The target is a bacterial DUF5615 domain-containing protein.

Target sequence: MLKFFADENVHSEIISSLREKSLDIMTVFDAALAGRKDYEILEYCQKRGFILLTGDKDFGGLLEFGCLFGKGKVVLFRYTLINIQKIVSEFMEMLKNEEKKLLDCKSVLVVLTEGRYRIHCPK

Starting minibinder sequence: SEKEEYERILRVMDFILDIMQDFEKEEKDPKRKRRDKRLLRQHKRTFRQFKATKSPARRRQLLREAYRLLDKLMQ

Every structure and binding effect here comes from a prediction model, so each is presumably a reasonable guess and none is a measurement.

## Candidate 1

What does D18P/Y67K, in the binder's first and third helices, do to binding?

Result: The candidate is predicted to bind about as well as the starting design, which remains the parent sequence. Y67 lies against the target's L62 and L63 and hydrogen-bonds to the L63 backbone. K67 instead meets target G60 and forms a salt bridge with E64. P18 sits closer to target H120 than D18 does, and binder E26 gains a hydrogen bond to the target's I119 backbone. Gains and losses may cancel.

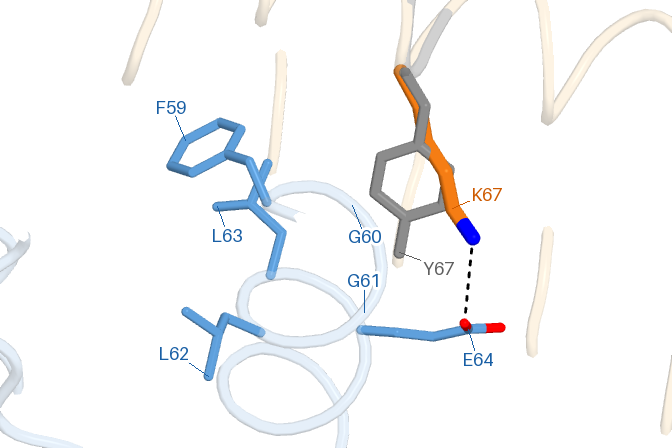
Y67K near target G60, L62, L63 and E64, with the old side chain gray, the new one orange and target residues blue. Dashes in these pictures mark polar contacts in a single prediction; some don't hold up in repeat predictions, and the text doesn't count them.

## Candidate 2

How does the third helix respond to Y67S/L73P?

Result: Predicted binding is far worse, and the model cannot place the binder reliably. Serine lacks the ring that Y67 rests on target L62 and L63. Proline tends to distort helices, and it replaces a residue whose backbone hydrogen-bonds to target R118. Either swap could be responsible.

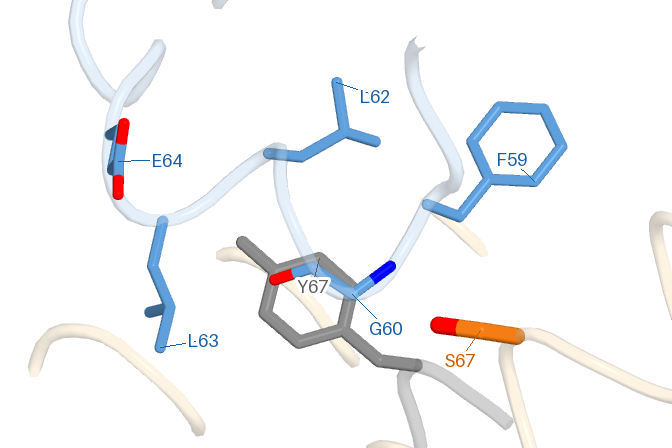
Y67S with target L62, L63 and E64.

## Candidate 3

What happens with D22F, an aromatic ring for an acid in the first helix?

Result: This candidate is predicted to bind worse, with no dependable binding geometry to inspect. D22 both touches target H120 and hydrogen-bonds to it. Phenylalanine cannot supply that bond, which suggests that the histidine prefers a polar partner here.

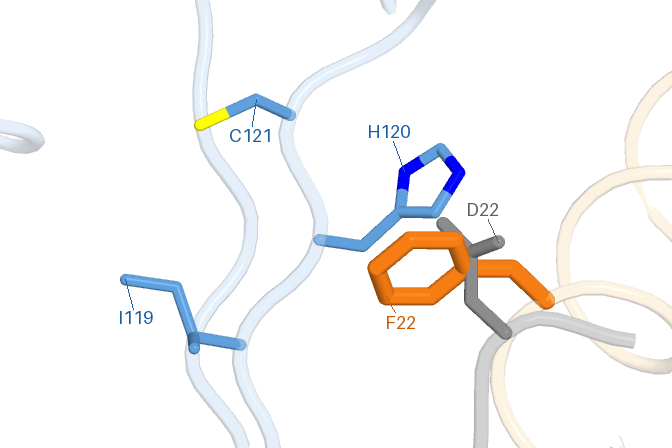
D22F beside target I119, H120 and C121.

## Candidate 4

One position along, what does F23W do?

Result: It is predicted to bind far better and becomes the parent sequence. F23 lies against the target's V111, R118, I119 and H120, all strand residues, and its backbone hydrogen-bonds to R118. W23 keeps all of this and adds a hydrogen bond to the I119 backbone. Tryptophan probably suits the site because it combines a broad nonpolar face with a ring NH, a donor that phenylalanine lacks.

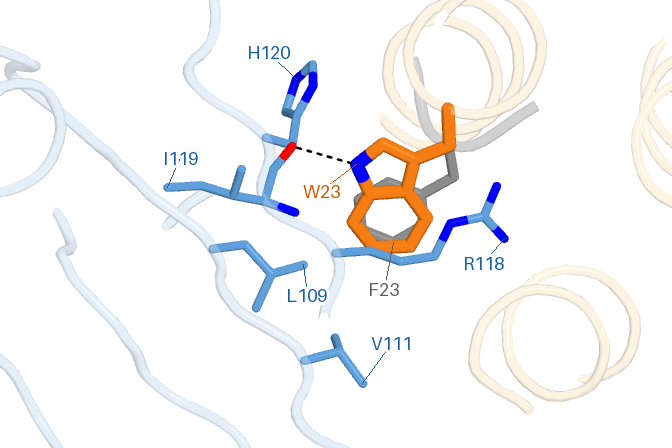
F23W among target V111, R118, I119 and H120.

## Candidate 5

Does replacing two arginines, through R8M/R32Q in the first and second helices, matter?

Result: Predicted binding hardly moves, so the F23W parent stays. R32 sits near two like charges, target R116 and R118, but also leans on R116. Neutral Q32 only grazes them, perhaps giving up contact as it relieves repulsion. M8 brushes target E64, where R8 has no lasting partner. Elsewhere, binder Y67 gains contact with target G60, while binder L73 loses its backbone bond to R118.

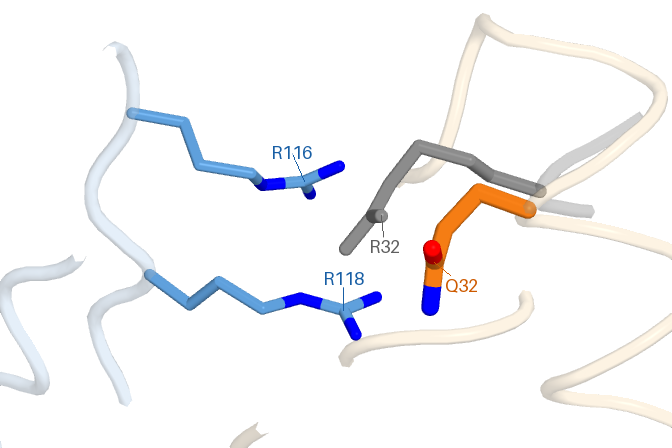
R32Q facing target R116 and R118.

## Candidate 6

What does a tryptophan do near the end of the third helix, as L73W?

Result: The candidate is predicted to bind far worse. The backbone hydrogen bond from position 73 to target R118 disappears, leaving only a glancing contact, and new contacts from binder F15 and Y67 do not compensate. Candidate 5 loses the same bond at no clear cost, so the ring's bulk is the likelier problem.

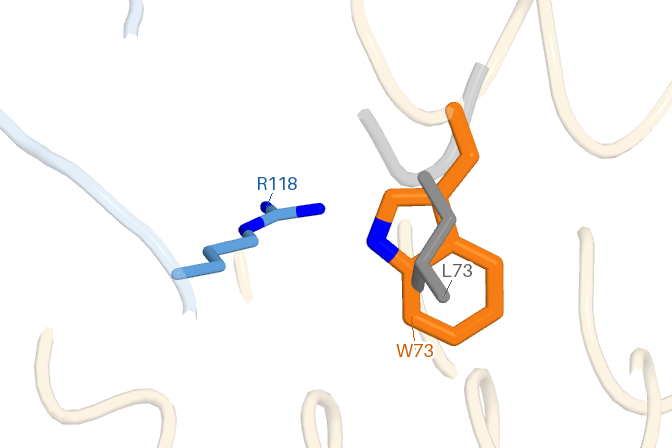
L73W next to target R118.

## Candidate 7

How does R35K, one positive side chain for another in the second helix, compare?

Result: Binding is predicted to stay level. R35 lies close to the like-charged target R118, whereas K35 has no regular partner. Binder R32 also moves away from R118, and the backbone of binder Q75 finds a hydrogen bond to target R116. Easing this crowding of charges apparently buys little.

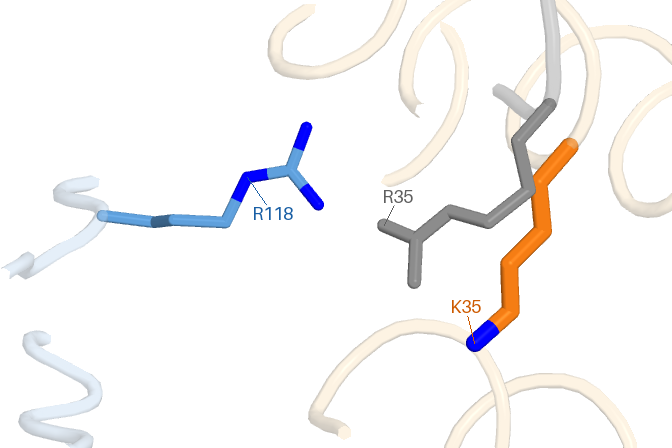
R35K with target R118.

## Candidate 8

What follows from R11F/R35Y, which puts a ring on each of the first two helices?

Result: No real change in binding is predicted. Position 11 stays out of regular contact with either side chain, and Y35 drops the closeness of R35 to target R118 without finding a partner. Binder F15 gains target P122, while W23 loses its backbone bond to R118 and R32 comes off target R116. Rings that do not reach the target probably have little to offer.

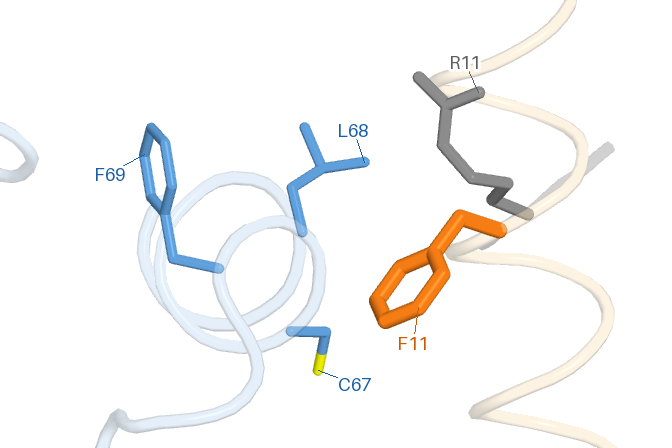
R11F with target C67, L68 and F69.

## Candidate 9

What is the effect of M74N, at the end of the third helix?

Result: The model predicts worse binding. Both side chains touch target V111, but asparagine is shorter and polar, and likely a poorer match for valine. The first helix changes too: binder D18 loses its hydrogen bond to target H120, D22 its close fit there, and W23 its backbone bond to target R118, although F15 gains target L63 and P122. Methionine may help seat the whole binder.

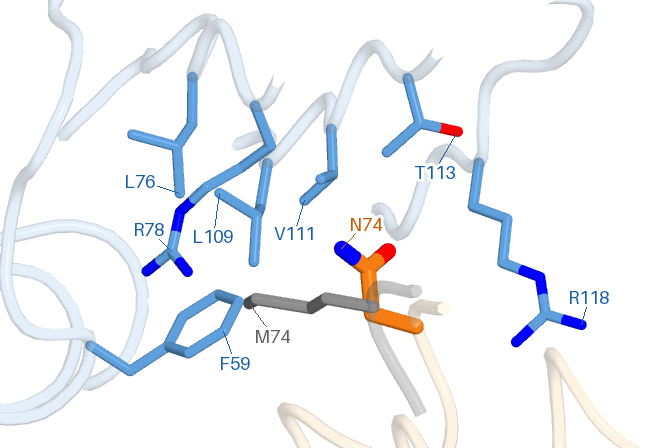
M74N among target F59, R78, V111 and R118.

## Candidate 10

And Q75N, which shortens the binder's last residue?

Result: It is predicted to bind much like the parent sequence. Q75 only skims target R78, and N75 makes no lasting contact. There seems to be little here to lose.

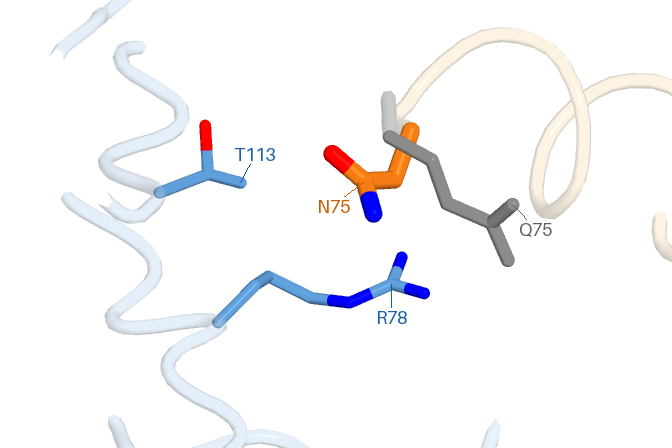
Q75N near target R78 and T113.

## Candidate 11

How does V12L/I19Q, both in the first helix, fare?

Result: Far worse binding is predicted. L12 reaches target E64 and C67, where V12 has no consistent contact. Q19 still meets target H120, but with a polar amide in place of isoleucine's hydrocarbon. Nearby, binder D22 loses its close fit against H120, and W23 its backbone bond to target R118. Losing the nonpolar side chain at 19 is a plausible cause, though L12 could also shift the helix.

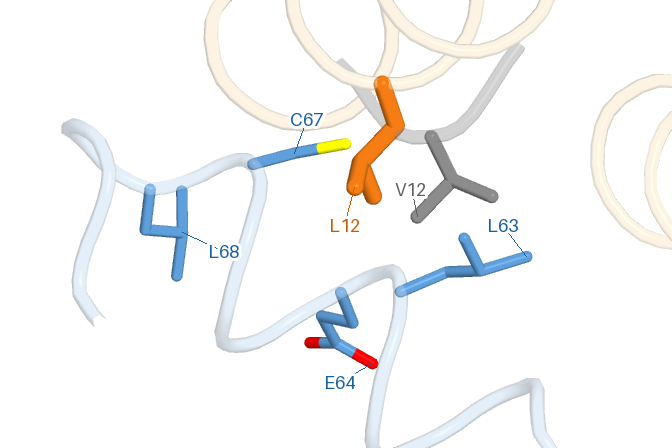
V12L with target L63, E64, C67 and L68.

## Candidate 12

What about V12I on its own?

Result: The predicted effect on binding is negligible. I12 reaches target E64, binder F15 adds target L63 and P122, and Y67 adds target G60, yet more contact brings no benefit. Position 12 tolerates this slightly larger side chain. That points toward I19Q as the trouble in candidate 11, without proving it, since leucine and isoleucine differ in shape.

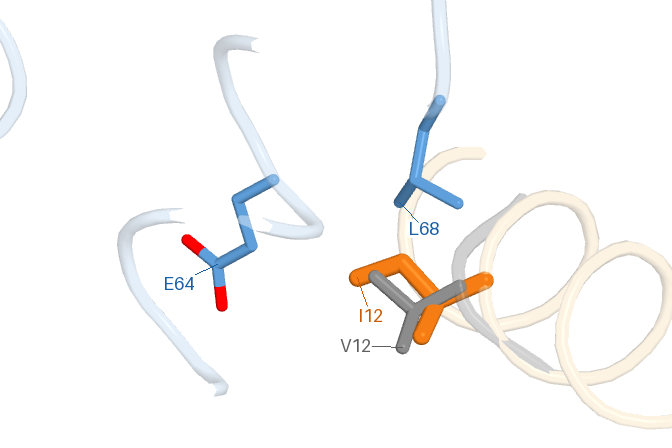
V12I near target E64 and L68.

## Candidate 13

Does R8K, early in the first helix, make a difference?

Result: Candidate and parent sequence are predicted to bind about equally. K8 forms a salt bridge with target E64, which R8 does not. Such pairs often add little when exposed to water, and that may be the case here.

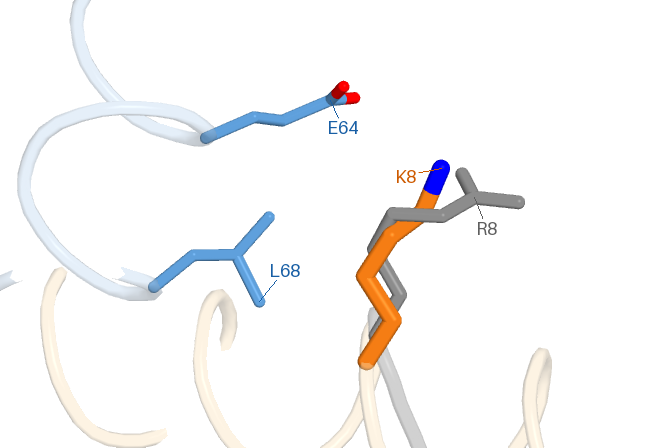
R8K with target E64 and L68.

## Candidate 14

What does D18F, midway along the first helix, bring?

Result: It is predicted to bind far worse. In the parent sequence, D18 rests against target H120 and hydrogen-bonds to it. F18 makes only slight contact, and binder W23 loses its backbone bond to target R118. Proline, which cannot make aspartate's bond either, is tolerated in candidate 1, albeit with Y67K and before F23W. The ring's size may therefore matter as well as the lost bond.

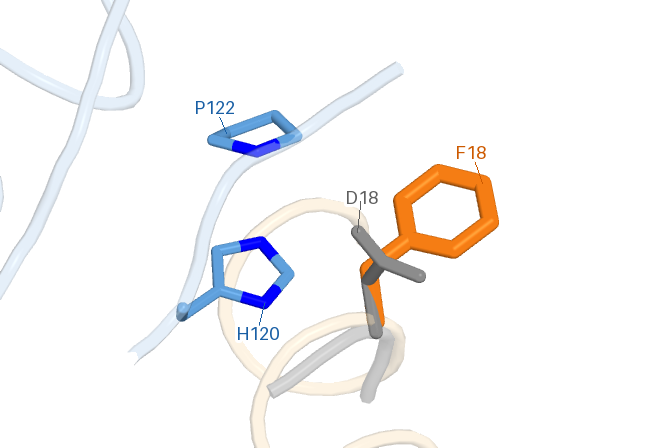
D18F beside target H120 and P122.

## Candidate 15

How does E26K/L70F, in the first and third helices, turn out?

Result: This candidate is predicted to bind better, and both swaps join F23W in the parent sequence. E26 grazes target I119, whereas K26 sits near target K101, a like charge. L70 brushes target L63, and F70 brushes target L109 instead. The larger ring might suit that nonpolar neighborhood, but these contacts do not explain the gain, and neither swap can be credited alone.

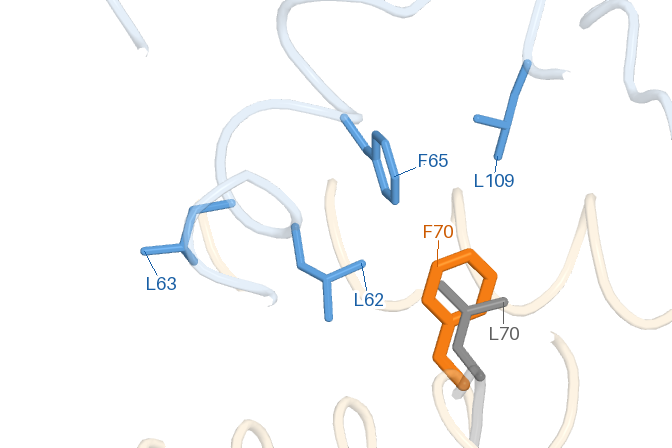
L70F among target L62, L63, F65 and L109.

## Candidate 16

What comes of K72E/L73S, side by side in the third helix?

Result: Predicted binding matches that of the new parent sequence, which stays. Position 72 has no regular target partner with either charge. S73 keeps the backbone hydrogen bond to target R118, although binder F15 loses target F69 and W23 loses target H120. Together with L73P and L73W, this suggests that position 73 accepts a small side chain more readily than a bulky or helix-breaking one.

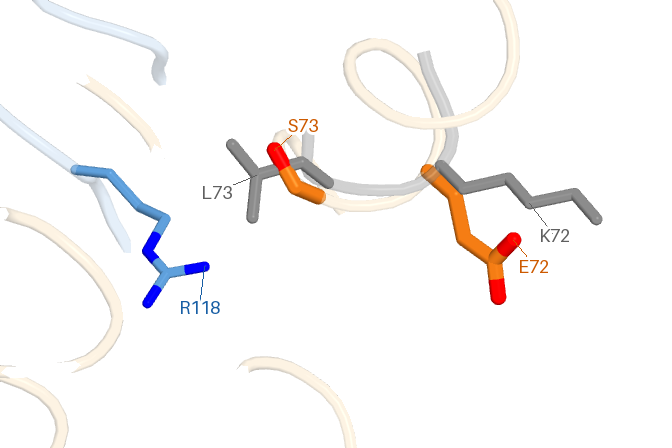
K72E/L73S with target R118.

## Candidate 17

What does K51L/D71E, in the second and third helices, change?

Result: Binding is predicted to be essentially unchanged, and neither swap is kept. Position 51 stays clear of the target, and E71 preserves the salt bridge that D71 makes with target R78, so either acid seems to serve. Binder V12 loses target L63, and L73 its backbone bond to target R118, at no evident cost.

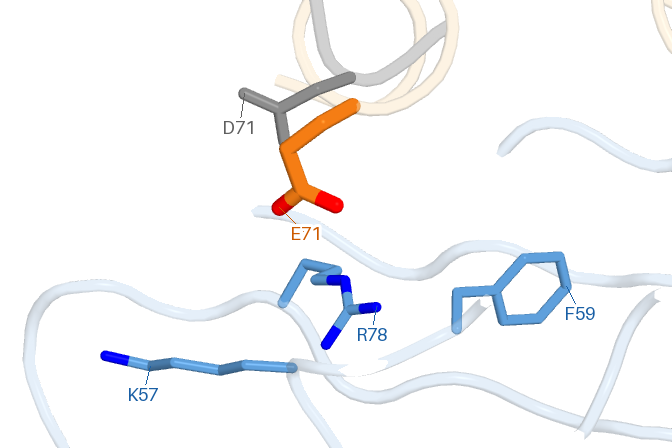
D71E near target K57, F59 and R78.

## What the target asks of a binder

The best design is candidate 15, which carries F23W/E26K/L70F and is predicted to bind far better than the start, with a confidently modelled interface.

Final sequence: SEKEEYERILRVMDFILDIMQDWEKKEKDPKRKRRDKRLLRQHKRTFRQFKATKSPARRRQLLREAYRLFDKLMQ

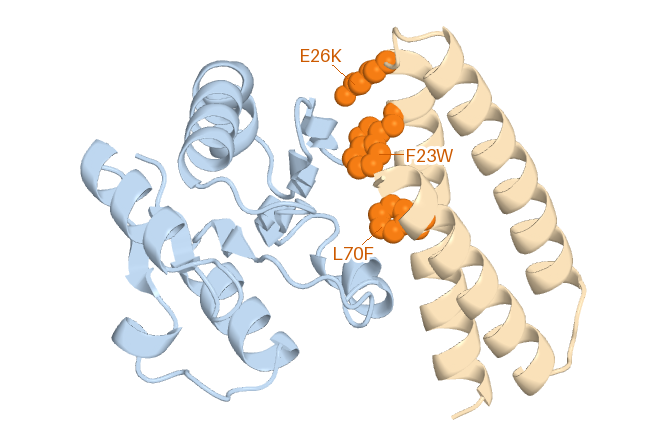
The whole final complex, with the target pale blue, the binder pale orange and the side chains of F23W/E26K/L70F as orange spheres.

The predictions favor, above all, tryptophan at binder position 23, covering target V111, R118, I119 and H120 and hydrogen-bonding to the I119 backbone. Around target H120, they favor the aspartates at 18 and 22 and, less certainly, nonpolar I19. Methionine is preferred to asparagine at 74, where it meets target F59, R78 and V111. K26 and F70 are favored as a pair, for reasons that remain unclear.

The modelled interface also pairs acids with the target's arginines: binder E27 with R116 and R118, D36 with R118, and D71 with R78. Binder V12 and Y67 cover target L63, and F15 meets target F69, though these contacts and salt bridges are less well tested.

The predictions argue against phenylalanine at binder position 18 or 22, tryptophan at 73, and the pairs Y67S/L73P and V12L/I19Q. The swaps tried at binder positions 8, 11, 32, 35, 51, 72 and 75 make little predicted difference, even when they add a salt bridge or separate like charges.